# Reshaping a nanobody's interface with a TfoX domain protein

The surface covered by this nanobody is a patch of loops and neighboring strands, where aromatic and aliphatic side chains lie among charged ones. It belongs to the target, a TfoX N-terminal domain-containing protein from Opitutaceae. Every structure and every change in binding described here comes from computation, not measurement.

Target sequence: MKTPKPTNRHLWLLDPLADEPTLIVRSMFVGQAVYLDGRMVLYLADRAEPWRGVCVPMERDQHPALIAELPALAPHPELPKWLYLPESADTFERDAEWLVSRIQARDSRIGITPTPKKPKRHNPLEQNAGL

Starting nanobody: QVQLQESGGGLVQPGGSLRLSCAASGDISNALGVGWYRQAPGHQRELVAVKMLKDYIYYTESVKGRFTISRDNARKMVYLQMNSLKPEDTAVYYCNAGFFSGSGGYYDFDDYWGQGTQVTVSS

Co-folded model of the target and the binder:
């Protein structure tokens, strides 16, 4: 008995980045993390509020500047270090496309650079990108 | 570094119950999510249940109403109560915890997996 896997409903946002050679997309719990140039720039969640929309990893001191440009953004209710654009926002598609245009332009306000990972064992069945 | 160890798997008849436990070797209170995946032979690993940071809990459709995830941060435990078990629930169940930001304030995702515990539901 097989149910179709849900497609992340926000993946269309990445179309302008499709030719970027450093684009990496990873599945993480209820969404997909998006990396560009080694920076985590988006988390696309498609379940239910407050994990249904676009999450923007960034430094807290950059929150006011980005919110001033997109008033629909607010700190995520469960992870307030991230800004969140809920799918339910009236301007969701326009604002999400604007965010992606800033990411494509390498706007330094968006994204966080991960620390170098320490070696760890990986389960050979570990899920990566595509889900 | 966090190590995760599952327990509570076994053989059970259809309609039975099991409680899976996952002991963490370190603090999991700041995990983005703690949860359970499962993998049946010939299938990809699938997310079964996850408890996100504060209040959000997700269950895959086939287990809603039958499985309940919970966590005890003080004891560093994650649980999966599995009721009304069916043969299609047969799988290896893996505990998983994922974290943002290391102690230096950076935002990166690290995840940790247990070795798995077998759950077999057969008449």
């Amino acid at each position: 008995m097989k149910t179709p896997k849900p497609t992340n409903r926000h993946l269309w946002l990445l179309d302008p980045l499709a030719d970027e050679p450093t684009l990496i997309v990873r599945s993480m719990f209820v969404g997909q993390a998006v990396y560009l140039d080694g920076r985590m720039v988006l988390y696309l969640a498609d379940r239910a509020e407050p994990w249904r929309g676009v999450c923007v990893p960034m430094e807290r001191d950059q929150h006011p500047a980005l919110i001033a440009e997109l008033p629909a953004l607010a700190p995520h209710p469960e992870l307030p270090k991230w800004l969140y654009l809920p799918e339910s926002a009236d301007t969701f598609e326009r604002d999400a496309e604007w965010l992606v245009s800033r990411i494509q332009a390498r706007d330094s306000r968006i994204g966080i650079t991960p620390t170098p990972k320490k070696p760890k064992r990986h389960n050979p069945l570990e899920q990566n990108a595509g889900l | 570094q966090v190590q995760l160890q599952e327990s509570g798997g076994g053989l059970v008849q259809p309609g039975g119950s099991l409680r899976l436990s996952c002991a963490a070797s370190g603090d999991i209170s700041n995990a983005l999510g703690v949860g359970w995946y499962r993998q049946a032979p010939g299938h990809q690993r699938e997310l079964v249940a996850v408890k996100m940071l504060k209040d959000y809990i997700y269950y895959t459709e086939s287990v809603k109403g039958r499985f309940t995830i919970s966590r005890d941060n003080a004891r560093k435990m994650v649980y999966l109560q599995m009721n009304s078990l069916k043969p299609e629930d047969t799988a290896v169940y893996y505990c998983n915890a994922g974290f943002f930001s290391g102690s230096g304030g950076y935002y990166d995702f690290d995840d940790y997996w247990g070795q798995g515990t077998q759950v077999t539901v057969s008449s």

Residues are numbered sequentially along each chain, without an antibody numbering scheme. At the outset, the binder's CDR1 and CDR2 loops meet target Phe29 and Trp51, and CDR2 also reaches Arg47, Ala48 and Glu78. CDR3 lies across target Met28, Leu79, Trp82 and Ile112. All substitutions are in the binder, and each variant is compared with the parent, the best design up to that point.

## 1. Position 56

Changing tyrosine 56 to phenylalanine in CDR2 makes predicted binding stronger. The ring still rests against target Ala48 and Trp51, and the backbone still hydrogen-bonds to Glu78. Removing the hydroxyl costs a hydrogen bond to the target's Ala48 backbone, and binder Leu53 and Phe100 lose some packing. These losses do not explain the gain, though a less polar ring may suit the site. This variant becomes the parent.

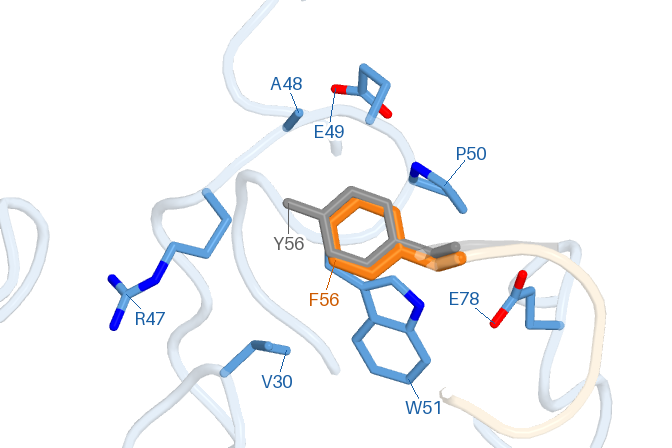
Tyrosine 56 to phenylalanine near target Ala48, Trp51 and Glu78, with the old side chain in gray, the new one in orange and target residues in blue. Throughout, dashed lines are the polar contacts of just the one model drawn; the description keeps to bonds found in a majority of the models.

## 2. Positions 56 and 110

With phenylalanine 56 to lysine and aspartate 110 to tryptophan, computed binding goes down sharply, and the complex cannot be modelled reliably. In the parent, Phe56 lies against target Ala48 and Trp51, while Asp110 in CDR3 forms a salt bridge with target Lys117. Putting a charge in place of the ring or removing that ion pair could each be costly.

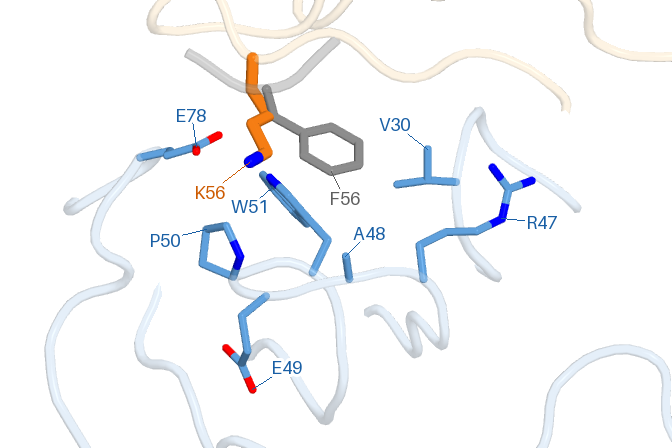
Phenylalanine 56 to lysine, with target Ala48, Trp51 and Glu78.

## 3. Position 58

Predicted binding is much weaker after substituting tyrosine 58 to proline in CDR2. The parent's ring lies against target Arg47, whereas the variant has no trustworthy placement. Proline offers no aromatic face to the arginine and lacks a backbone NH, so it may disturb both the contact and the local fold.

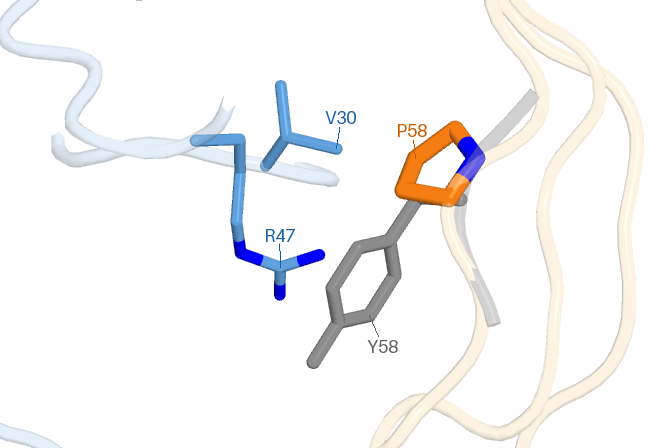
Tyrosine 58 to proline, beside target Val30 and Arg47.

## 4. Position 106

Tyrosine 106 to methionine, in CDR3, leaves computed binding about level. The tyrosine only grazes target Thr113 and Thr115, while the flexible methionine settles against Leu79. A new hydrophobic contact does not guarantee an advantage, and the parent stays.

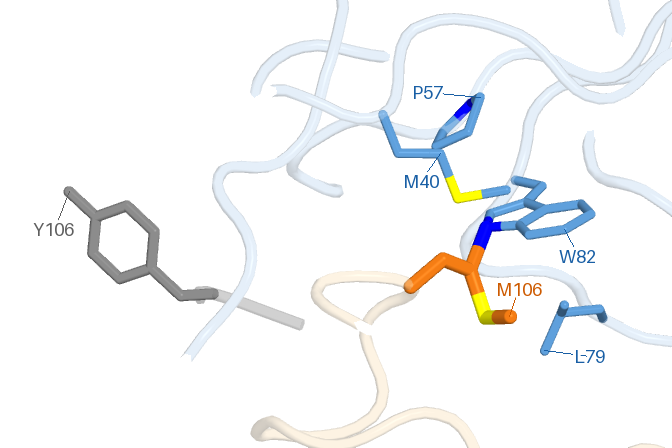
Tyrosine 106 to methionine near target Met40, Leu79 and Trp82, with the old binder superimposed on the new pose.

## 5. Positions 56 and 110

Combining phenylalanine 56 to leucine with aspartate 110 to tryptophan makes predicted binding far weaker, with no dependable pose. Leucine is hydrophobic but lacks the flat ring that meets target Trp51, and tryptophan cannot pair with target Lys117. Because variant 2 also carries Trp110, neither result isolates position 56.

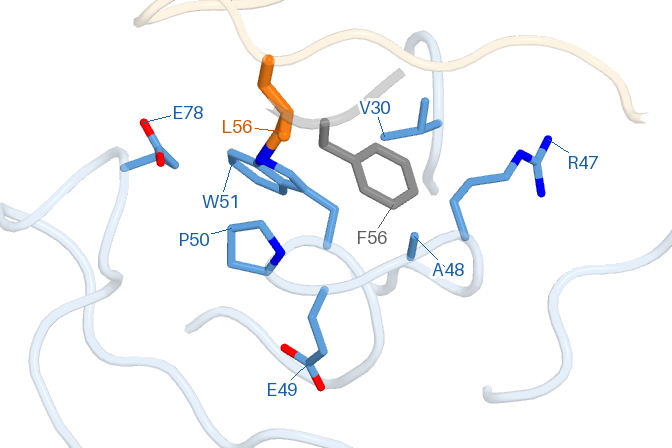
Phenylalanine 56 to leucine, among target Ala48, Trp51 and Glu78.

## 6. Position 52

Computed binding goes up with methionine 52 to serine in CDR2. Methionine touches target Phe29, Val30 and Trp51; serine keeps only Phe29 of these but hydrogen-bonds to Glu78. As the binder shifts, its Val50 gains target Val30 and its Phe100 trades target Met40 for Leu79, while its Asn96 leaves Phe29. A small hydroxyl-bearing side chain appears to let the loop settle while satisfying the glutamate. This variant is the new parent.

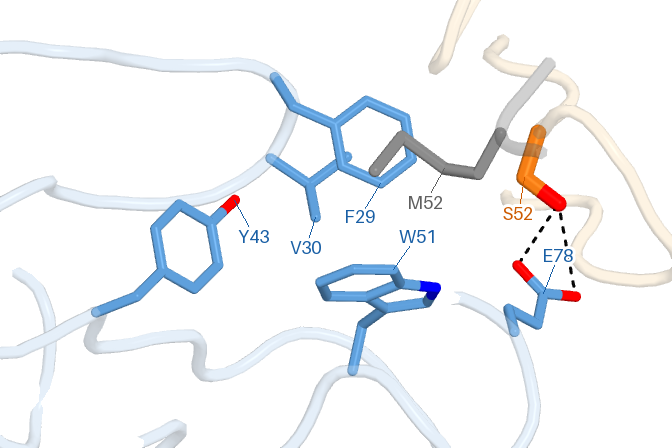
Methionine 52 to serine, with target Phe29, Val30, Trp51 and Glu78.

## 7. Position 56

Phenylalanine 56 to leucine, now on its own, sends computed binding steeply down and leaves the pose uncertain. In this parent the ring is nested among target Phe29, Ala48, Glu49, Pro50 and Trp51, with its backbone bonded to Glu78. Since both tyrosine and phenylalanine are accommodated here, the site seems to need an aromatic ring and not merely hydrophobicity.

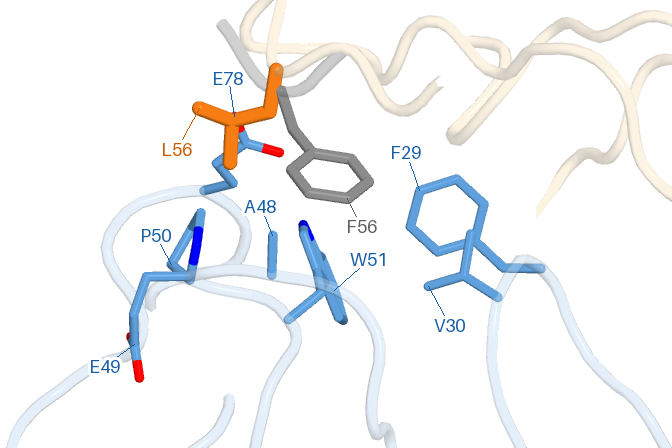
Phenylalanine 56 to leucine near target Phe29, Pro50 and Trp51, with the variant overlaid on the earlier design's pose.

## 8. Positions 50 and 106

Together, valine 50 to phenylalanine and tyrosine 106 to glycine leave predicted binding essentially unchanged. Phe50 in CDR2 covers target Phe29 and Val30, as valine does, while glycine gives up the contacts Tyr106 now makes with target Leu79 and Lys81. In the shifted pose, binder Tyr37 engages Phe29 and binder Leu32 reaches Trp82, but binder Ser52 and Tyr107 lose packing. Gains and losses may cancel, and the parent is kept.

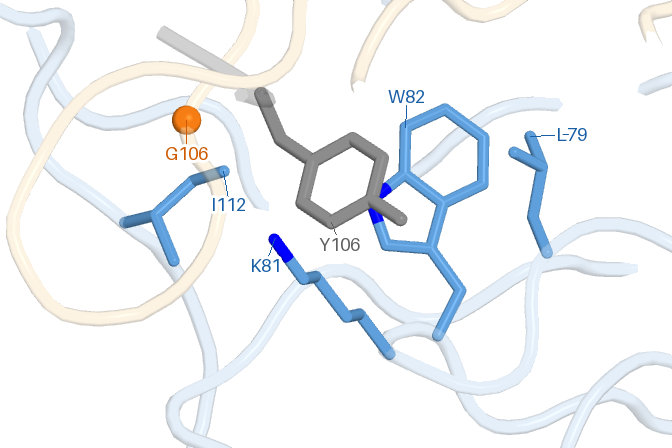
Tyrosine 106 to glycine, near target Leu79, Lys81 and Trp82.

## 9. Position 104

Computed binding holds steady with glycine 104 to glutamine in CDR3. Glycine brushes target Lys81, and glutamine only skims Lys81 and Glu59, suggesting a peripheral position. The pose moves and the backbone of binder Tyr107 gains a hydrogen bond to target Tyr35, but this does not displace the parent.

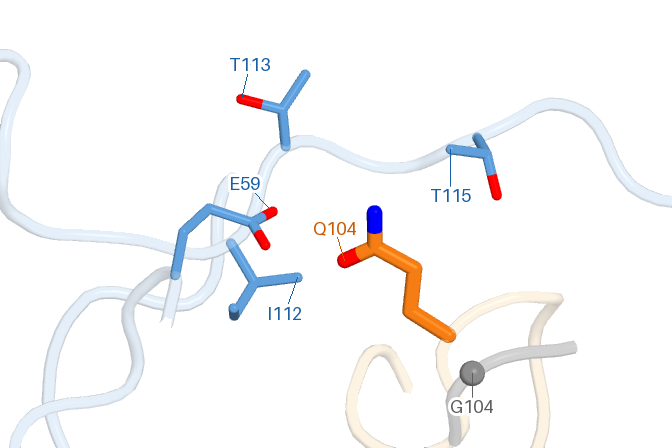
Glycine 104 to glutamine near target Glu59, Ile112 and Thr113, with the old binder placed on the new pose.

## 10. Positions 108 and 110

Aspartate 108 to histidine plus aspartate 110 to glycine gives much weaker predicted binding and no reliable complex. Neither CDR3 aspartate has a lasting target contact in the current parent, so direct contacts offer no explanation. Losing negative charge near the target's lysine-rich tail may matter, or glycine may loosen the loop.

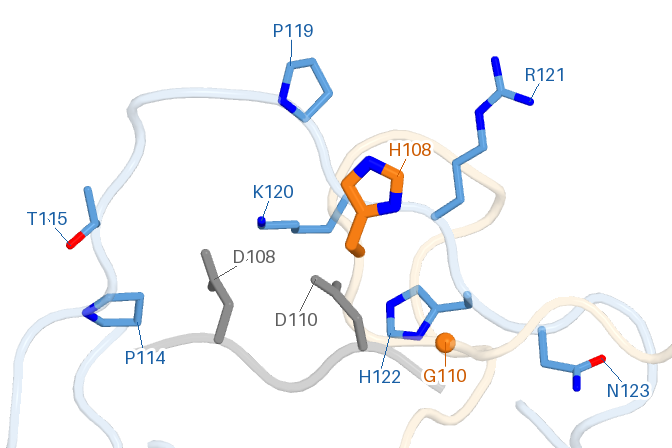
Aspartate 108 to histidine and aspartate 110 to glycine near target Pro114, Lys120 and Arg121, with the variant overlaid on the earlier design's pose.

## 11. Positions 55 and 108

With aspartate 55 to lysine and aspartate 108 to glutamate, predicted binding stays much the same, as does the choice of parent. Despite a shift in pose, CDR2 residue 55 keeps its hydrogen bond to target Glu78. That bond uses the binder's backbone, which may be why reversing the charge is tolerated. Glu108 remains acidic and adds only glancing contacts with target Tyr35, Met40 and Lys117.

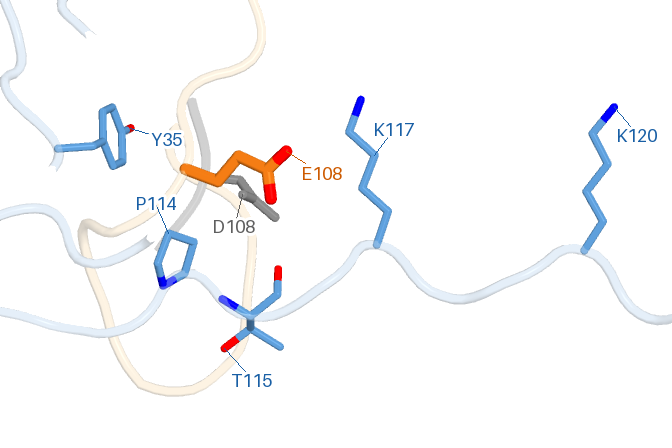
Aspartate 108 to glutamate, with target Tyr35, Pro114 and Lys117.

## 12. Position 52

Serine 52 to valine brings computed binding down a long way. Valine touches target Val30 and Trp51 instead of Phe29 and cannot hydrogen-bond to Glu78 through its side chain. The binder moves, and although its Leu53 gains Glu78, its Leu32, Val50 and Lys54 lose packing on Trp51, Val30 and Glu78, respectively. Being smaller than methionine is apparently not enough; serine's hydroxyl and unbranched shape probably count too.

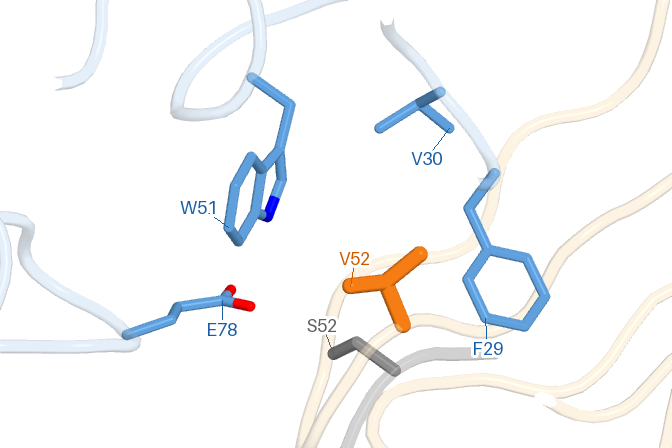
Serine 52 to valine, among target Phe29, Val30, Trp51 and Glu78.

## 13. Positions 52 and 55

Predicted binding is weaker for serine 52 to glutamine with aspartate 55 to asparagine. The longer Gln52 hydrogen-bonds to target Tyr43 and the Val30 backbone and leans on Trp51, but abandons Glu78. In the altered pose, the backbones of binder residues 55 and 56 also lose their bonds to Glu78. The new contacts seem a poor exchange for that anchor, though neither substitution can be blamed alone.

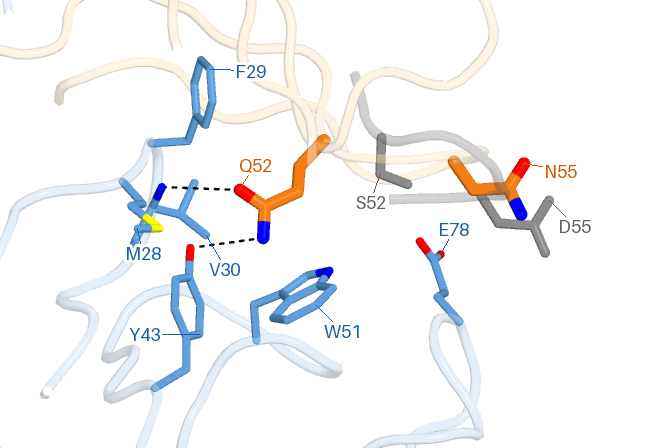
Serine 52 to glutamine and aspartate 55 to asparagine, with target Val30, Tyr43, Trp51 and Glu78.

## 14. Positions 100 and 110

Phenylalanine 100 to methionine and aspartate 110 to threonine, both in CDR3, make little difference to computed binding. The pose adjusts, and Met100 retains target Leu79 and Trp82 while losing Met28, suggesting that a flexible hydrophobic chain can serve here. Thr110, like the aspartate, has no persistent partner, so a charge at 110 looks dispensable in this setting. The parent is retained.

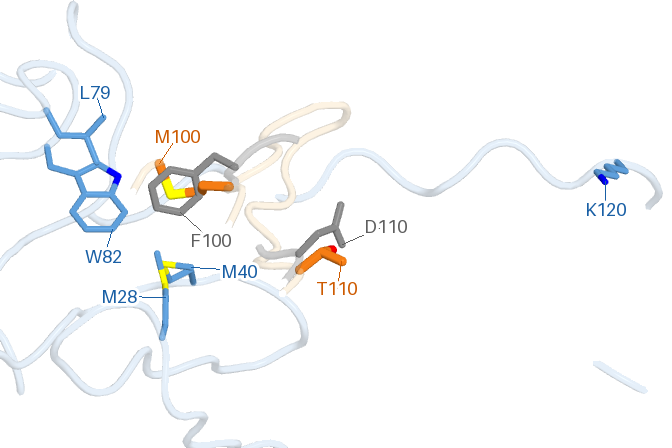
Phenylalanine 100 to methionine and aspartate 110 to threonine, with target Met28, Leu79, Trp82 and Lys120.

## 15. Position 33

Computed binding goes down with glycine 33 to tyrosine in CDR1. Glycine scarcely reaches target Phe29, whereas tyrosine packs against it. However, the binder shifts: its Ser52 and Phe109 lose Phe29, and its Phe56 takes over Val30 from its Val50. The added ring probably crowds a site that other residues already serve.

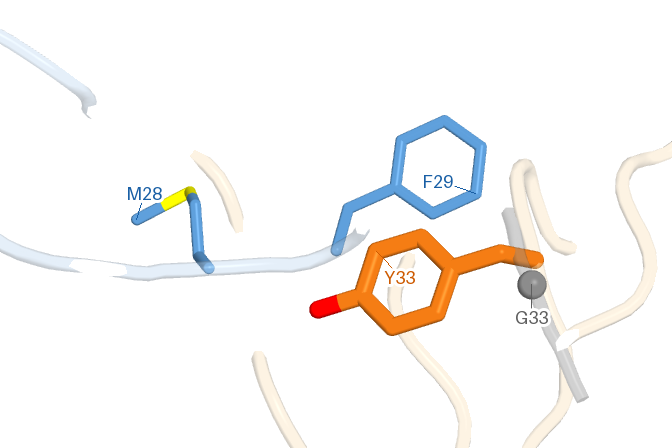
Glycine 33 to tyrosine, next to target Met28 and Phe29.

## 16. Position 54

Lysine 54 to leucine in CDR2 makes predicted binding far weaker. Both side chains lie against target Glu78, although the pose changes and binder Ser52 slips off target Phe29. So modest a change in contacts does not account for the drop. Lysine's positive charge may complement the glutamate even without a modelled salt bridge.

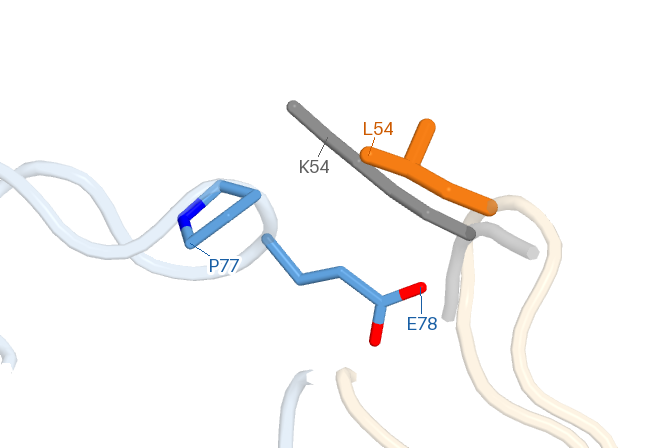
Lysine 54 to leucine, beside target Pro77 and Glu78.

## 17. Positions 32 and 58

With leucine 32 to phenylalanine and tyrosine 58 to tryptophan, predicted binding is much stronger. Both positions keep their partners: Phe32 in CDR1 meets target Phe29 and Trp51, and Trp58 lies against target Arg47. The larger aromatic faces plausibly fit the target's rings and flat guanidinium group better. As the pose shifts, binder Ser103 reaches target Pro114, and binder Tyr107 packs against target Tyr35 and bonds to it through its own backbone, while Ser52 leaves Phe29. The credit cannot be divided between the substitutions, and both are carried forward.

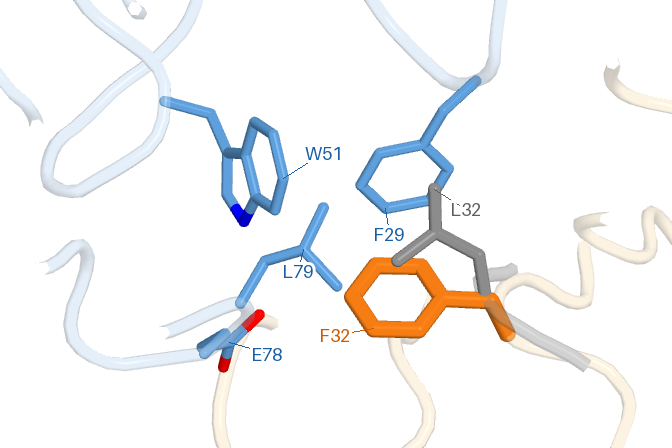
Leucine 32 to phenylalanine, with target Phe29, Trp51, Glu78 and Leu79.

## What the predictions favor

Variant 17 is the best design overall, with a confidently modelled interface and far stronger predicted binding than the start. It carries Phe32, Ser52, Phe56 and Trp58.

Final nanobody: QVQLQESGGGLVQPGGSLRLSCAASGDISNAFGVGWYRQAPGHQRELVAVKSLKDFIWYTESVKGRFTISRDNARKMVYLQMNSLKPEDTAVYYCNAGFFSGSGGYYDFDDYWGQGTQVTVSS

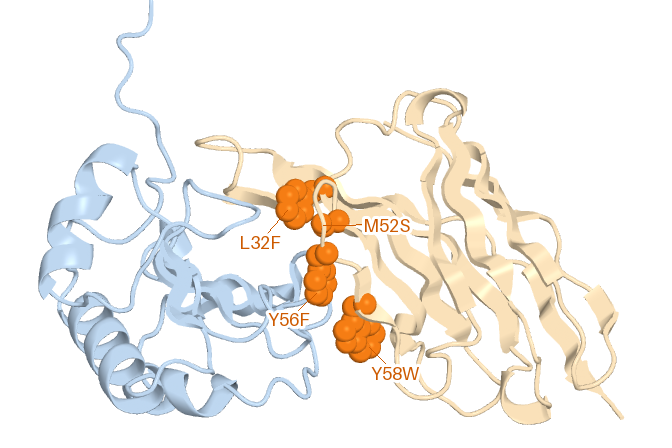
The whole final complex, with the target in pale blue, the binder in pale orange and the side chains that differ from the start as orange spheres.

The predictions favor aromatic binder residues around target Phe29, Trp51 and Arg47: phenylalanine at 56, and phenylalanine at 32 together with tryptophan at 58. At target Glu78, they favor a small hydrogen-bonding serine at 52, lysine at 54, and backbone bonds from 55 and 56.

In CDR3, a sizeable hydrophobic side chain at 100 covers target Leu79 and Trp82. Binder Tyr107 spans Tyr35, Met40, Ile112 and Pro114, and binder Phe109 covers Met28 and Phe29, although neither position is varied here. Positions 104 and 106 appear more forgiving.

The models argue against leucine at 54 or 56, valine at 52, proline at 58, a bulky ring at 33, and replacing the aspartates at 108 and 110 together with histidine and glycine. Above all, they favor side chains that fit the target's aromatic patch while preserving the CDR2 hydrogen bonds to Glu78.